# Mutating a minibinder against Hymenoscyphus ribonuclease H

A tryptophan on a helix, with several lysines nearby, marked the site on ribonuclease H from Hymenoscyphus where a 77-residue minibinder was modelled. All structures and binding outcomes described here came from computation, and none was measured.

Target sequence: MVYLIVAEIDGGCRGNNSKVQERIGAAGVVFRHRWGRKTEYSKFLPAAQDDEPKVTSNRAELEAVILALQKSIRKYERLRDPKPKVVVKISADSNYVVNCLRTWIIKWQENGFIKSNGKPVPNQDLIKQAVRLDKELQGYDTVKVKLRKVPREENTDADGLCNRVMDKNSGSKRN

Starting binder sequence: SEEAEVLELIKLLLAGRGVAVDEDGNASDTKPSKEAAKAFKAKLKEFKKRHPKRAKQLIESLKDNYGDAAEEEEEEQ

In silico complex, binder last:
């Protein structure tokens, strides 16, 4: 039996470009099940404190794939099959996560996450975490993780989830 | 190395589609490059000759990750 775990992800970021430290964001994951059922997971990304990395769209996208991978590991662990064959399909509407985890990682793992100009790769804290989870999940026998860029119109559930999370938390700061 | 060729092939595919990718992983829209698209087809053809099994895996991966990697579909007609 092949188990299919299907997720779409999105990361959102809001705020004035001139006040980067006040930006907020959200990571959203929508798992699709049989019969049109959906399970949503999200994470609000509050404005960064002084020593924290600032919220950006790229960081929100990375947070979303991390959340999807974490939940996929939990779903795998709950299977009663002792040797399940699993395909995890994760869809994103931007190239950034796919580029980091499937293209640039080829070079970054060999050179210690350093750019050609000697500077560190940005967001490597989250990229390393995502890679670790991806490797853990694919370290189980017969598990494959497919990460795919999709058109924006095929990712509207995750986008809507991110907007709802940011709307709720912006309004909850009080009027 | 083989992995360096794979990275170059991916970058050429994206440049042919009007997507520039930098070392930060960022993507930006650019003018689609006919030169890059031609280079992708030529380099993939040479890569297939030297590494036929790896090329098949790469083509499947490009389709999975970046949508239509239809260099083979373009050659069918």
């Amino acid at each position: 039996m092949v188990y299919l775990i299907v997720a779409e992800i999105d990361g959102g970021c809001r705020g004035n470009n001139s006040k980067v430290q006040e930006r907020i964001g959200a990571a959203g994951v929508v798992f699709r099940h049989r019969w049109g059922r959906k399970t949503e997971y999200s994470k609000f990304l509050p404005a960064a404190q002084d020593d924290e990395p600032k919220v950006t769209s790229n960081r929100a996208e990375l947070e979303a794939v991390i959340l999807a991978l974490q939940k996929s590991i939990r779903k795998y662990e709950r299977l009663r099959d002792p040797k399940p064959k699993v395909v995890v399909k994760i869809s994103a509407d931007s190239n950034y996560v796919v580029n980091c985890l499937r293209t640039w990682i080829i070079k970054w793992q060999e050179n210690g996450f350093i750019k050609s100009n000697g500077k560190p790769v940005p967001n490597q804290d989250l990229i390393k975490q995502a890679v670790r989870l991806d490797k853990e999940l694919q370290g189980y026998d017969t598990v494959k993780v497919k990460l795919r860029k999709v058109p924006r119109e095929e990712n509207t559930d995750a986008d809507g989830l991110c907007n709802r999370v940011m709307d709720k938390n912006s309004g909850s700061k009080r009027n | 190395s083989e992995e360096a060729e794979v990275l170059e092939l991916i970058k050429l595919l994206l440049a042919g589609r009007g997507v520039a990718v930098d070392e930060d992983g960022n993507a930006s829209d650019t003018k689609p490059s006919k030169e890059a698209a031609k280079a992708f087809k030529a380099k993939l053809k040479e890569f297939k000759k030297r590494h036929p099994k790896r090329a098949k895996q790469l083509i499947e991966s490009l389709k999975d990750n970046y949508g239509d990697a239809a260099e083979e579909e373009e050659e069918e007609q």

That tryptophan was the target's Trp104. In the starting model, the binder approached it with Leu7 on its first helix, Val21 on its first strand, and Asp22 and Glu23 in the following loop. The binder's third helix lay against a neighbouring patch that included the target's Val98, Arg102 and Lys149. Each variant was made from the running best, initially the starting design, and compared with it.

## Val6 to Leu and Asn65 to Gly

For predicted binding, mutating Val6 to Leu and Asn65 to Gly was of little consequence. On the first helix, Val6 had grazed the target's Ile106, whereas leucine leaned on its Lys107. On the third helix, Asn65 had rested against the target's Arg102 and shared a backbone hydrogen bond with its Lys149. Glycine lost that bond and made only faint contacts.

Other contacts came and went: the binder's Leu58, for example, reached the target's Ile106 as the binder's Glu3 left it. Gains may have offset losses, and neither mutation was kept.

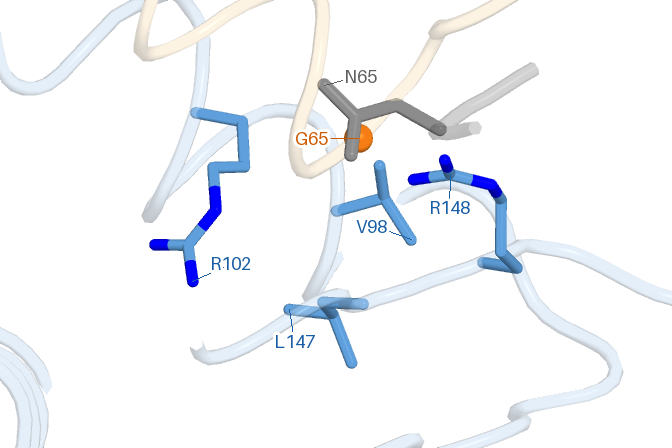
Asn65 to Gly beside the target's Val98, Arg102, Leu147 and Arg148, with the old side chain in gray, the new residue in orange and target residues in blue. Throughout, dashed lines are the polar contacts of just the one model drawn; the text follows the consensus of the predictions, so the two can differ.

## Lys11 to His and Glu23 to Lys

Carrying Lys11 to His and Glu23 to Lys, the binder was predicted to bind worse than the running best. Lys11, on the first helix, had only brushed the target's Trp104. Glu23 had lain against that ring, formed a salt bridge with the target's Lys107 and hydrogen-bonded to its Ser116.

The variant could not be placed reliably on the target and was dropped. Repulsion between the new lysine and the target's Lys107 and Lys115 was a plausible cause, although the two mutations were not separated.

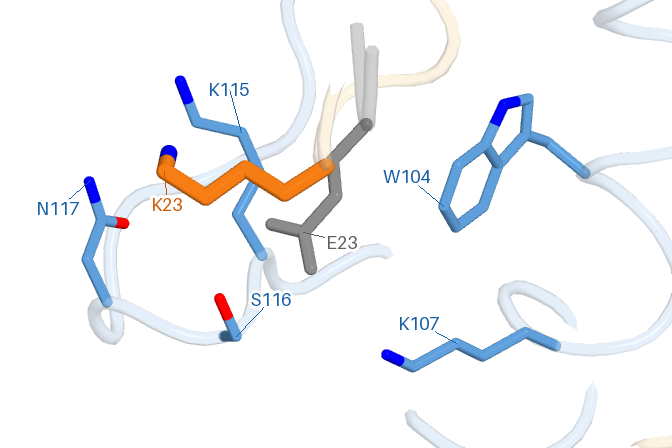
Glu23 to Lys, laid onto the earlier design's pose, near the target's Trp104, Lys107, Lys115 and Ser116.

## Glu3 to Val

The Glu3 to Val form was expected to grip the target about as tightly as the running best. Both side chains, near the start of the first helix, touched the target's Ile106. Valine offered a more hydrophobic partner, but the carbon atoms of glutamate apparently served as well. Glu3 stayed.

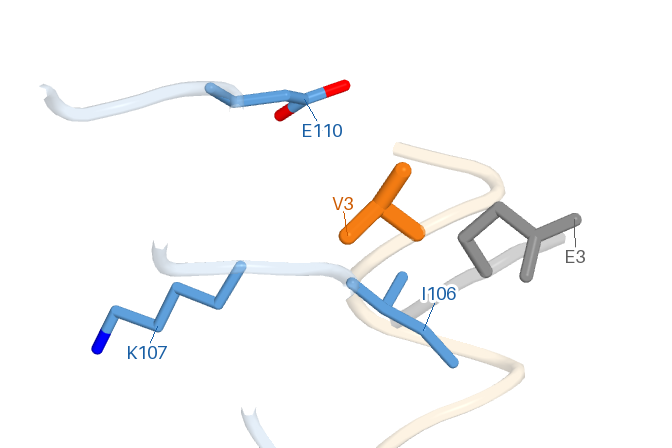
Glu3 to Val beside the target's Ile106, Lys107 and Glu110.

## Val21 to Glu

Mutating Val21 to Glu was harmful to computed binding. From the first strand, valine had sat against the target's Asn99 and Trp104; with glutamate, no dependable bound arrangement emerged. Pressing a carboxylate against an aromatic ring can strip away its water without supplying an opposite charge, which may explain the result. The mutation was discarded.

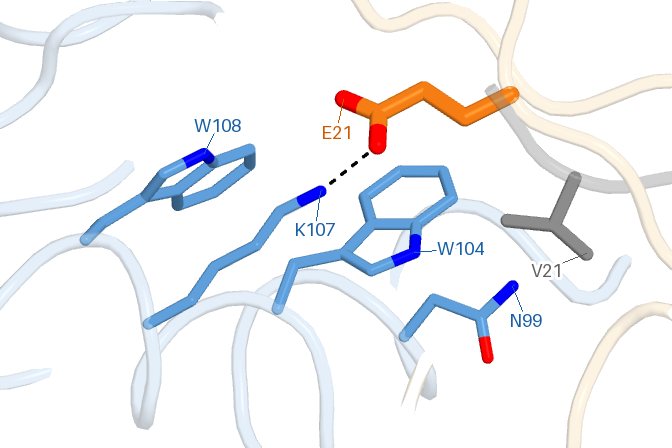
Val21 to Glu near the target's Asn99, Trp104, Lys107 and Trp108.

## Asn65 to Ile

With Asn65 to Ile, the binder was predicted to bind much like the running best. Isoleucine preserved the contact with the target's Arg102 and the backbone bond to its Lys149, and also reached its Val98. Next door, the binder's Tyr66 moved from Val98 to Lys149 and lost its hydrogen bonds to the target's Asn99 and Thr103. The exchange seemed roughly even, and Asn65 remained.

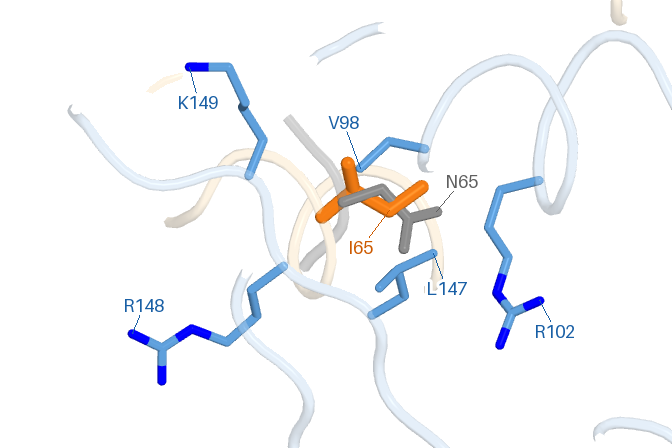
Asn65 to Ile among the target's Val98, Arg102 and Leu147 through Lys149.

## Glu23 to Pro

The Glu23 to Pro form was modelled as holding the target less tightly. Glutamate had engaged the target's Trp104, Lys107, Lys115 and Ser116, but the proline variant had no well-defined position. Proline restricts backbone angles and lacks an amide hydrogen, so it may have distorted the loop beside the tryptophan. It was not carried forward.

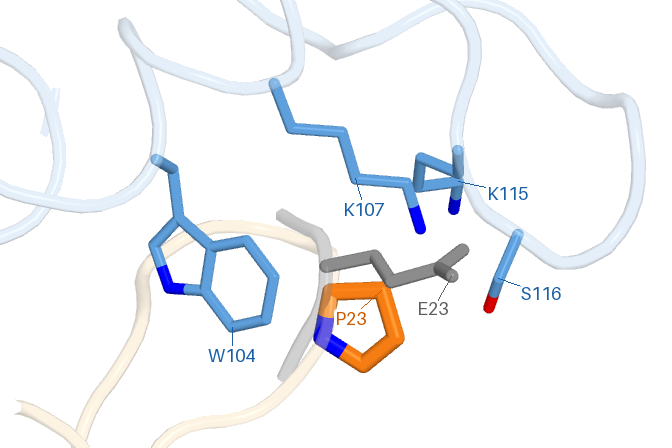
Glu23 to Pro beside the target's Trp104, Lys107, Lys115 and Ser116.

## Pro32 to Phe and Asn65 to Arg

Together, Pro32 to Phe and Asn65 to Arg hurt predicted binding. Pro32 lay in a loop without lasting contact with the target, while Asn65 had met the target's Arg102 and Lys149. The variant's placement was uncertain, and it was set aside. Arginine may have been repelled by that positive patch, or removing proline may have changed the binder's own shape.

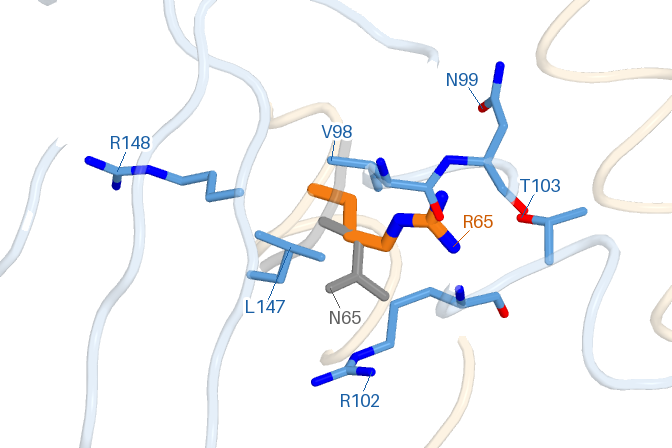
Asn65 to Arg, overlaid on the earlier design's pose, near the target's Val98, Arg102, Leu147 and Arg148.

## Asp22 to Asn and Asp24 to Glu

Bearing Asp22 to Asn and Asp24 to Glu, the binder was expected to bind about as well as the running best. Both loop positions kept their roles. Asn22 retained the backbone hydrogen bond to the target's Trp104, and Glu24 retained the salt bridge with its Lys115 and the contact with its Pro122. The binder's Glu23 lost its salt bridge to the target's Lys107 at no evident net cost. Neither mutation was adopted.

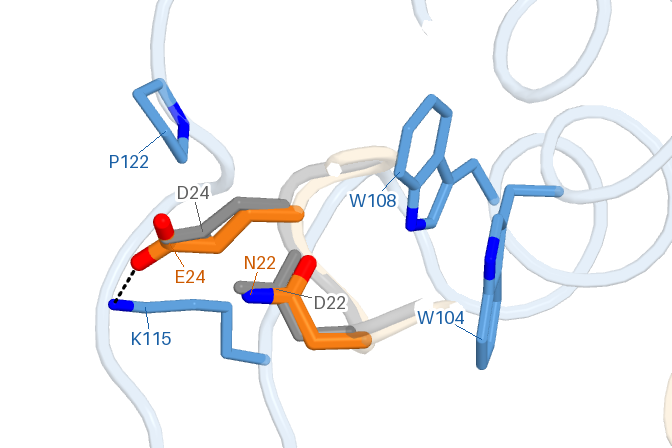
Asp22 to Asn and Asp24 to Glu with the target's Trp104, Trp108, Lys115 and Pro122.

## Val21 to Ile and Tyr66 to Trp

The form with Val21 to Ile and Tyr66 to Trp was predicted to grip the target more tightly. Isoleucine met the target's Asn99 and Trp104 as valine had, with an extra carbon on a similarly branched side chain. On the third helix, Tyr66 had touched the target's Val98 and hydrogen-bonded to its Asn99 and Thr103. Tryptophan instead hydrogen-bonded to the target's Asn95 and lay against both Val98 and Lys149.

The larger side chains may have filled the interface more fully, though neither could be credited alone. Both were carried into the new running best.

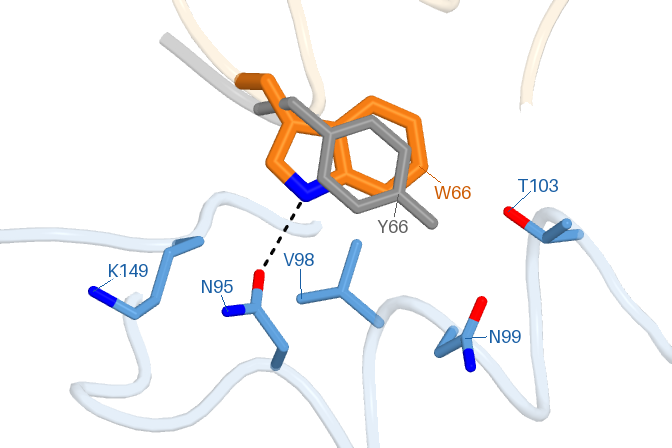
Tyr66 to Trp among the target's Asn95, Val98, Asn99, Thr103 and Lys149.

## Asn65 to Gly

On its own, Asn65 to Gly was very harmful to modelled binding. In the running best, asparagine contacted the target's Val98 and Arg102 and paired its backbone with that of Lys149. The glycine variant gave no trustworthy complex and was rejected.

Glycine removes side-chain packing and loosens helices, which may have mattered more beside the binder's new Trp66. It had been tolerated earlier, but in the starting design and alongside Val6 to Leu, so its effect appeared to depend on context.

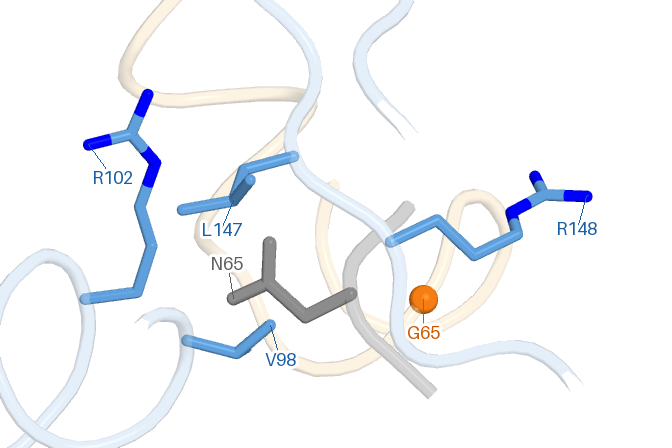
Asn65 to Gly, laid onto the earlier design's pose, beside the target's Val98, Arg102, Leu147 and Arg148.

## Glu23 to Met

Carrying Glu23 to Met, the binder was predicted to bind far better than the running best. Glutamate had touched the target's Trp104, Lys115 and Ser116 and hydrogen-bonded to the serine. Methionine lay against Trp104 and Lys107, while its backbone hydrogen-bonded to the target's Trp108.

The binder also shifted on the target. Its Leu7 reached the target's Ile106, and its Lys11 left Trp104. Its Asp24 gave up the Lys115 salt bridge and the Pro122 contact, instead resting against Lys115 and bonding to the backbone of Ser116. A flexible, nonpolar side chain probably suited the tryptophan ring and the carbon stem of Lys107, although the shift may have contributed too. This variant became the running best.

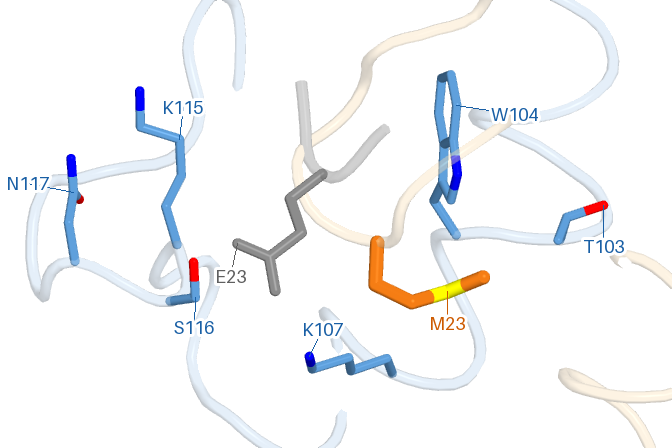
Glu23 to Met near the target's Trp104, Lys107, Lys115 and Ser116.

## Leu14 to Arg and Ala27 to Gly

The form with Leu14 to Arg and Ala27 to Gly had a far weaker predicted grip. Leu14, on the first helix, had skimmed the target's Asn99, and Ala27, on the second strand, had nestled against its Trp104. No clear binding position was found, and both mutations were dropped. Glycine may have removed useful packing and loosened the strand, or arginine may have disturbed a nonpolar part of the binder.

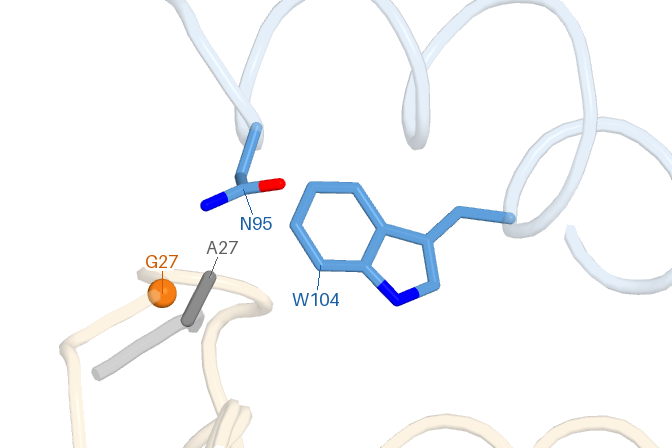
Ala27 to Gly, overlaid on the earlier design's pose, with the target's Asn95 and Trp104.

## Lys63 to Gln

For computed binding, Lys63 to Gln was severely damaging. This third-helix lysine had hydrogen-bonded through its backbone to the target's Arg148, and the variant could not be positioned with confidence. Glutamine has the same backbone atoms, so the contacts did not explain the loss. Lys63 was retained.

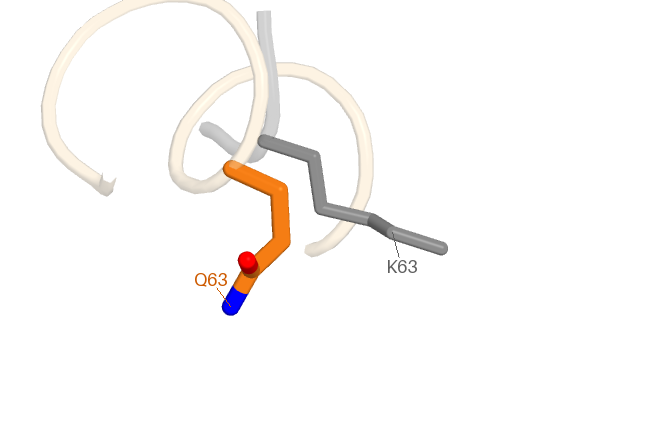
Lys63 to Gln, with no target residue close enough to be drawn.

## Glu60 to Asp and Trp66 to Phe

With Glu60 to Asp and Trp66 to Phe, the binder was expected to bind far worse than the running best. On the third helix, Glu60 had formed a salt bridge with the target's Lys144, and Trp66 had by then settled against its Val98, Asn99 and Lys149. The variant yielded no convincing complex and was discarded.

Each mutation kept the general chemistry but shrank the side chain. Aspartate may have fallen short of the lysine, phenylalanine may have covered too little surface, or both.

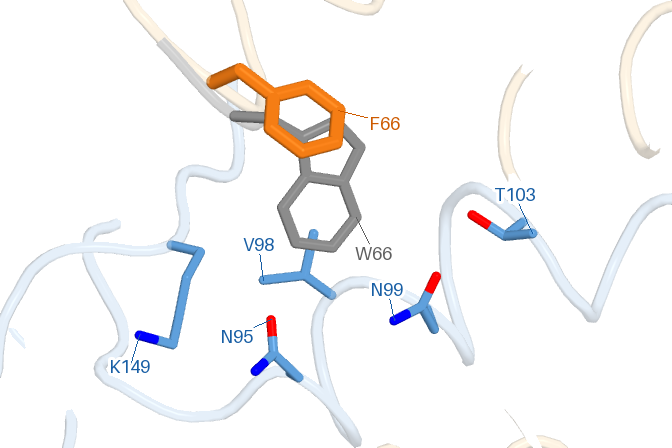
Trp66 to Phe, laid onto the earlier design's pose, near the target's Asn95, Val98, Asn99 and Lys149.

## Ile21 to Ala

The Ile21 to Ala form was modelled as gripping the target far less tightly. Where isoleucine had pressed against the target's Asn99 and Trp104, alanine scarcely reached them. Farther away, the binder's Asp64 lost its backbone hydrogen bond to the target's Arg148. This single mutation suggested that the strand needed nonpolar bulk here, and Ile21 stayed.

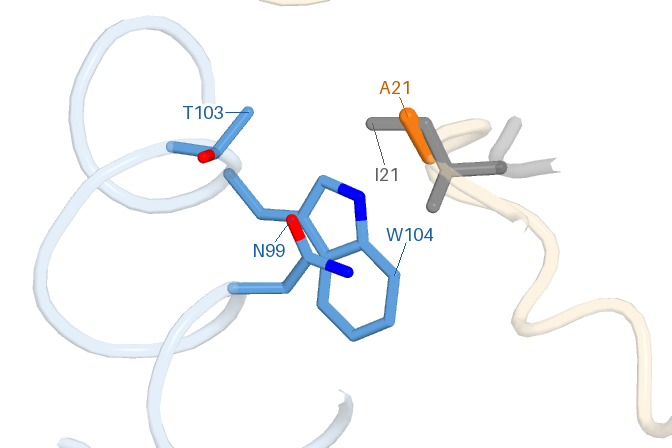
Ile21 to Ala beside the target's Asn99, Thr103 and Trp104.

## Asp22 to Glu

Mutating Asp22 to Glu did great harm to predicted binding. Both residues made the same backbone hydrogen bond to the target's Trp104, so the contacts offered no explanation. Since asparagine had been tolerated in an earlier pair, a short side chain may have helped shape the loop. The running best was unchanged.

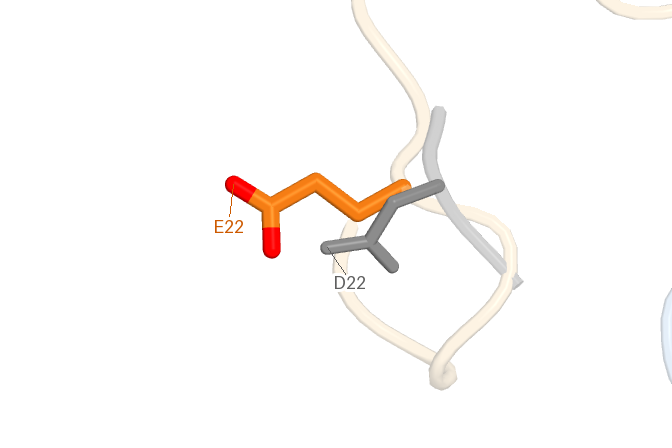
Asp22 to Glu, with no target residue near enough to appear.

## Val6 to Leu and Ile21 to Met

Carrying Val6 to Leu and Ile21 to Met, the binder was computed to bind far worse than the running best. Val6 had lightly touched the target's Ile106, and Ile21 had fitted against its Asn99 and Trp104. The variant's bound position was unresolved, and it was not kept. Unbranched methionine may have fitted poorly where valine and isoleucine had served, but an effect of Leu6 could not be excluded.

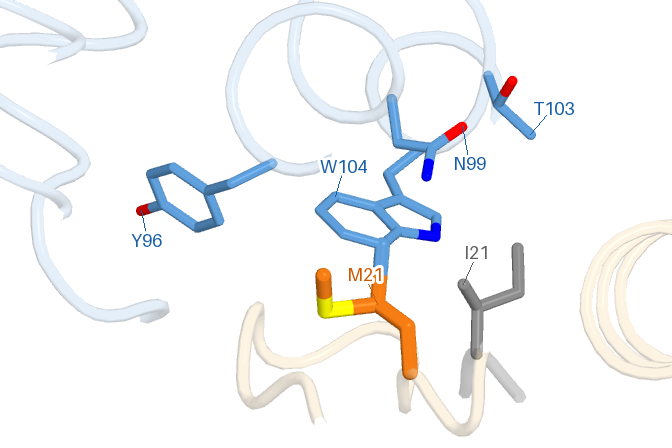
Ile21 to Met among the target's Tyr96, Asn99, Thr103 and Trp104.

## Met23 to Lys and Asn65 to Arg

The form with Met23 to Lys and Asn65 to Arg was predicted to hold the target far more loosely. Met23 had engaged the target's Trp104, Lys107 and Trp108. Asn65 had touched the target's Val98 and Arg102 and bonded to its backbone at Leu147 and Lys149. No reliable complex emerged, and the pair was rejected. Both mutations brought positive charge toward positive patches, so repulsion was plausible, though neither was ever tested alone.

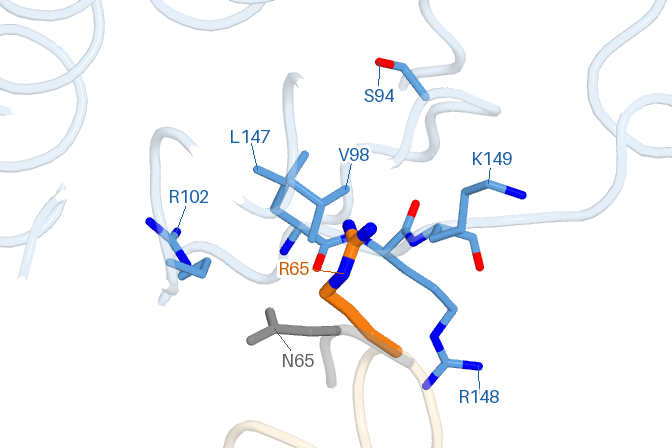
Asn65 to Arg, overlaid on the earlier design's pose, near the target's Val98, Arg102 and Leu147 through Lys149.

## The final design

The best design overall combined Val21 to Ile, Glu23 to Met and Tyr66 to Trp. It was predicted to bind far better than the starting design, and its interface was modelled with confidence.

Final binder sequence: SEEAEVLELIKLLLAGRGVAIDMDGNASDTKPSKEAAKAFKAKLKEFKKRHPKRAKQLIESLKDNWGDAAEEEEEEQ

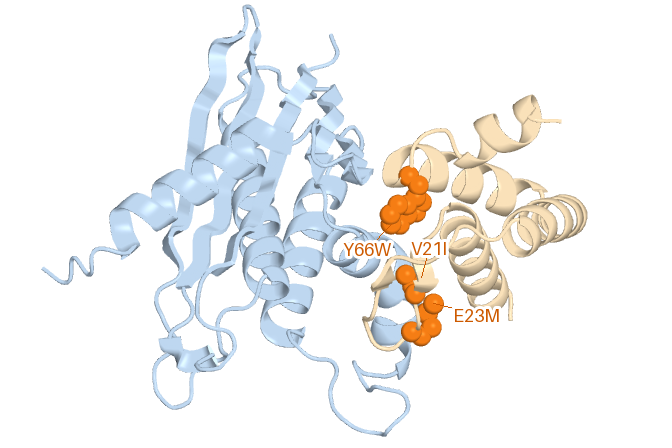
The final complex, with the target in pale blue, the binder in pale orange and the mutated Ile21, Met23 and Trp66 side chains as orange spheres.

## What the predictions favored for this target

The predictions favored nonpolar packing around the target's Trp104: a branched side chain such as isoleucine at binder position 21 and, most clearly, methionine at 23. Ala27 lay against the same ring, Asp22 bonded to it through the backbone, and the binder's Leu7 and Ile10 covered the target's adjacent Thr103.

At the second patch, the favored design placed a large aromatic residue at binder position 66, against the target's Val98, Asn99 and Lys149. Uncharged Asn65 bonded to the target's strand, acidic Glu60 and Asp64 paired with its Lys144 and Lys146, and lysine was preferred to glutamine at 63.

The predictions argued against alanine or glutamate at binder position 21, glutamate at 22, proline at 23 and, in the improved design, glycine at 65. Paired mutations cautioned less directly against methionine at 21, smaller residues at 27, 60 or 66, and positive charge at 14, 23 or 65.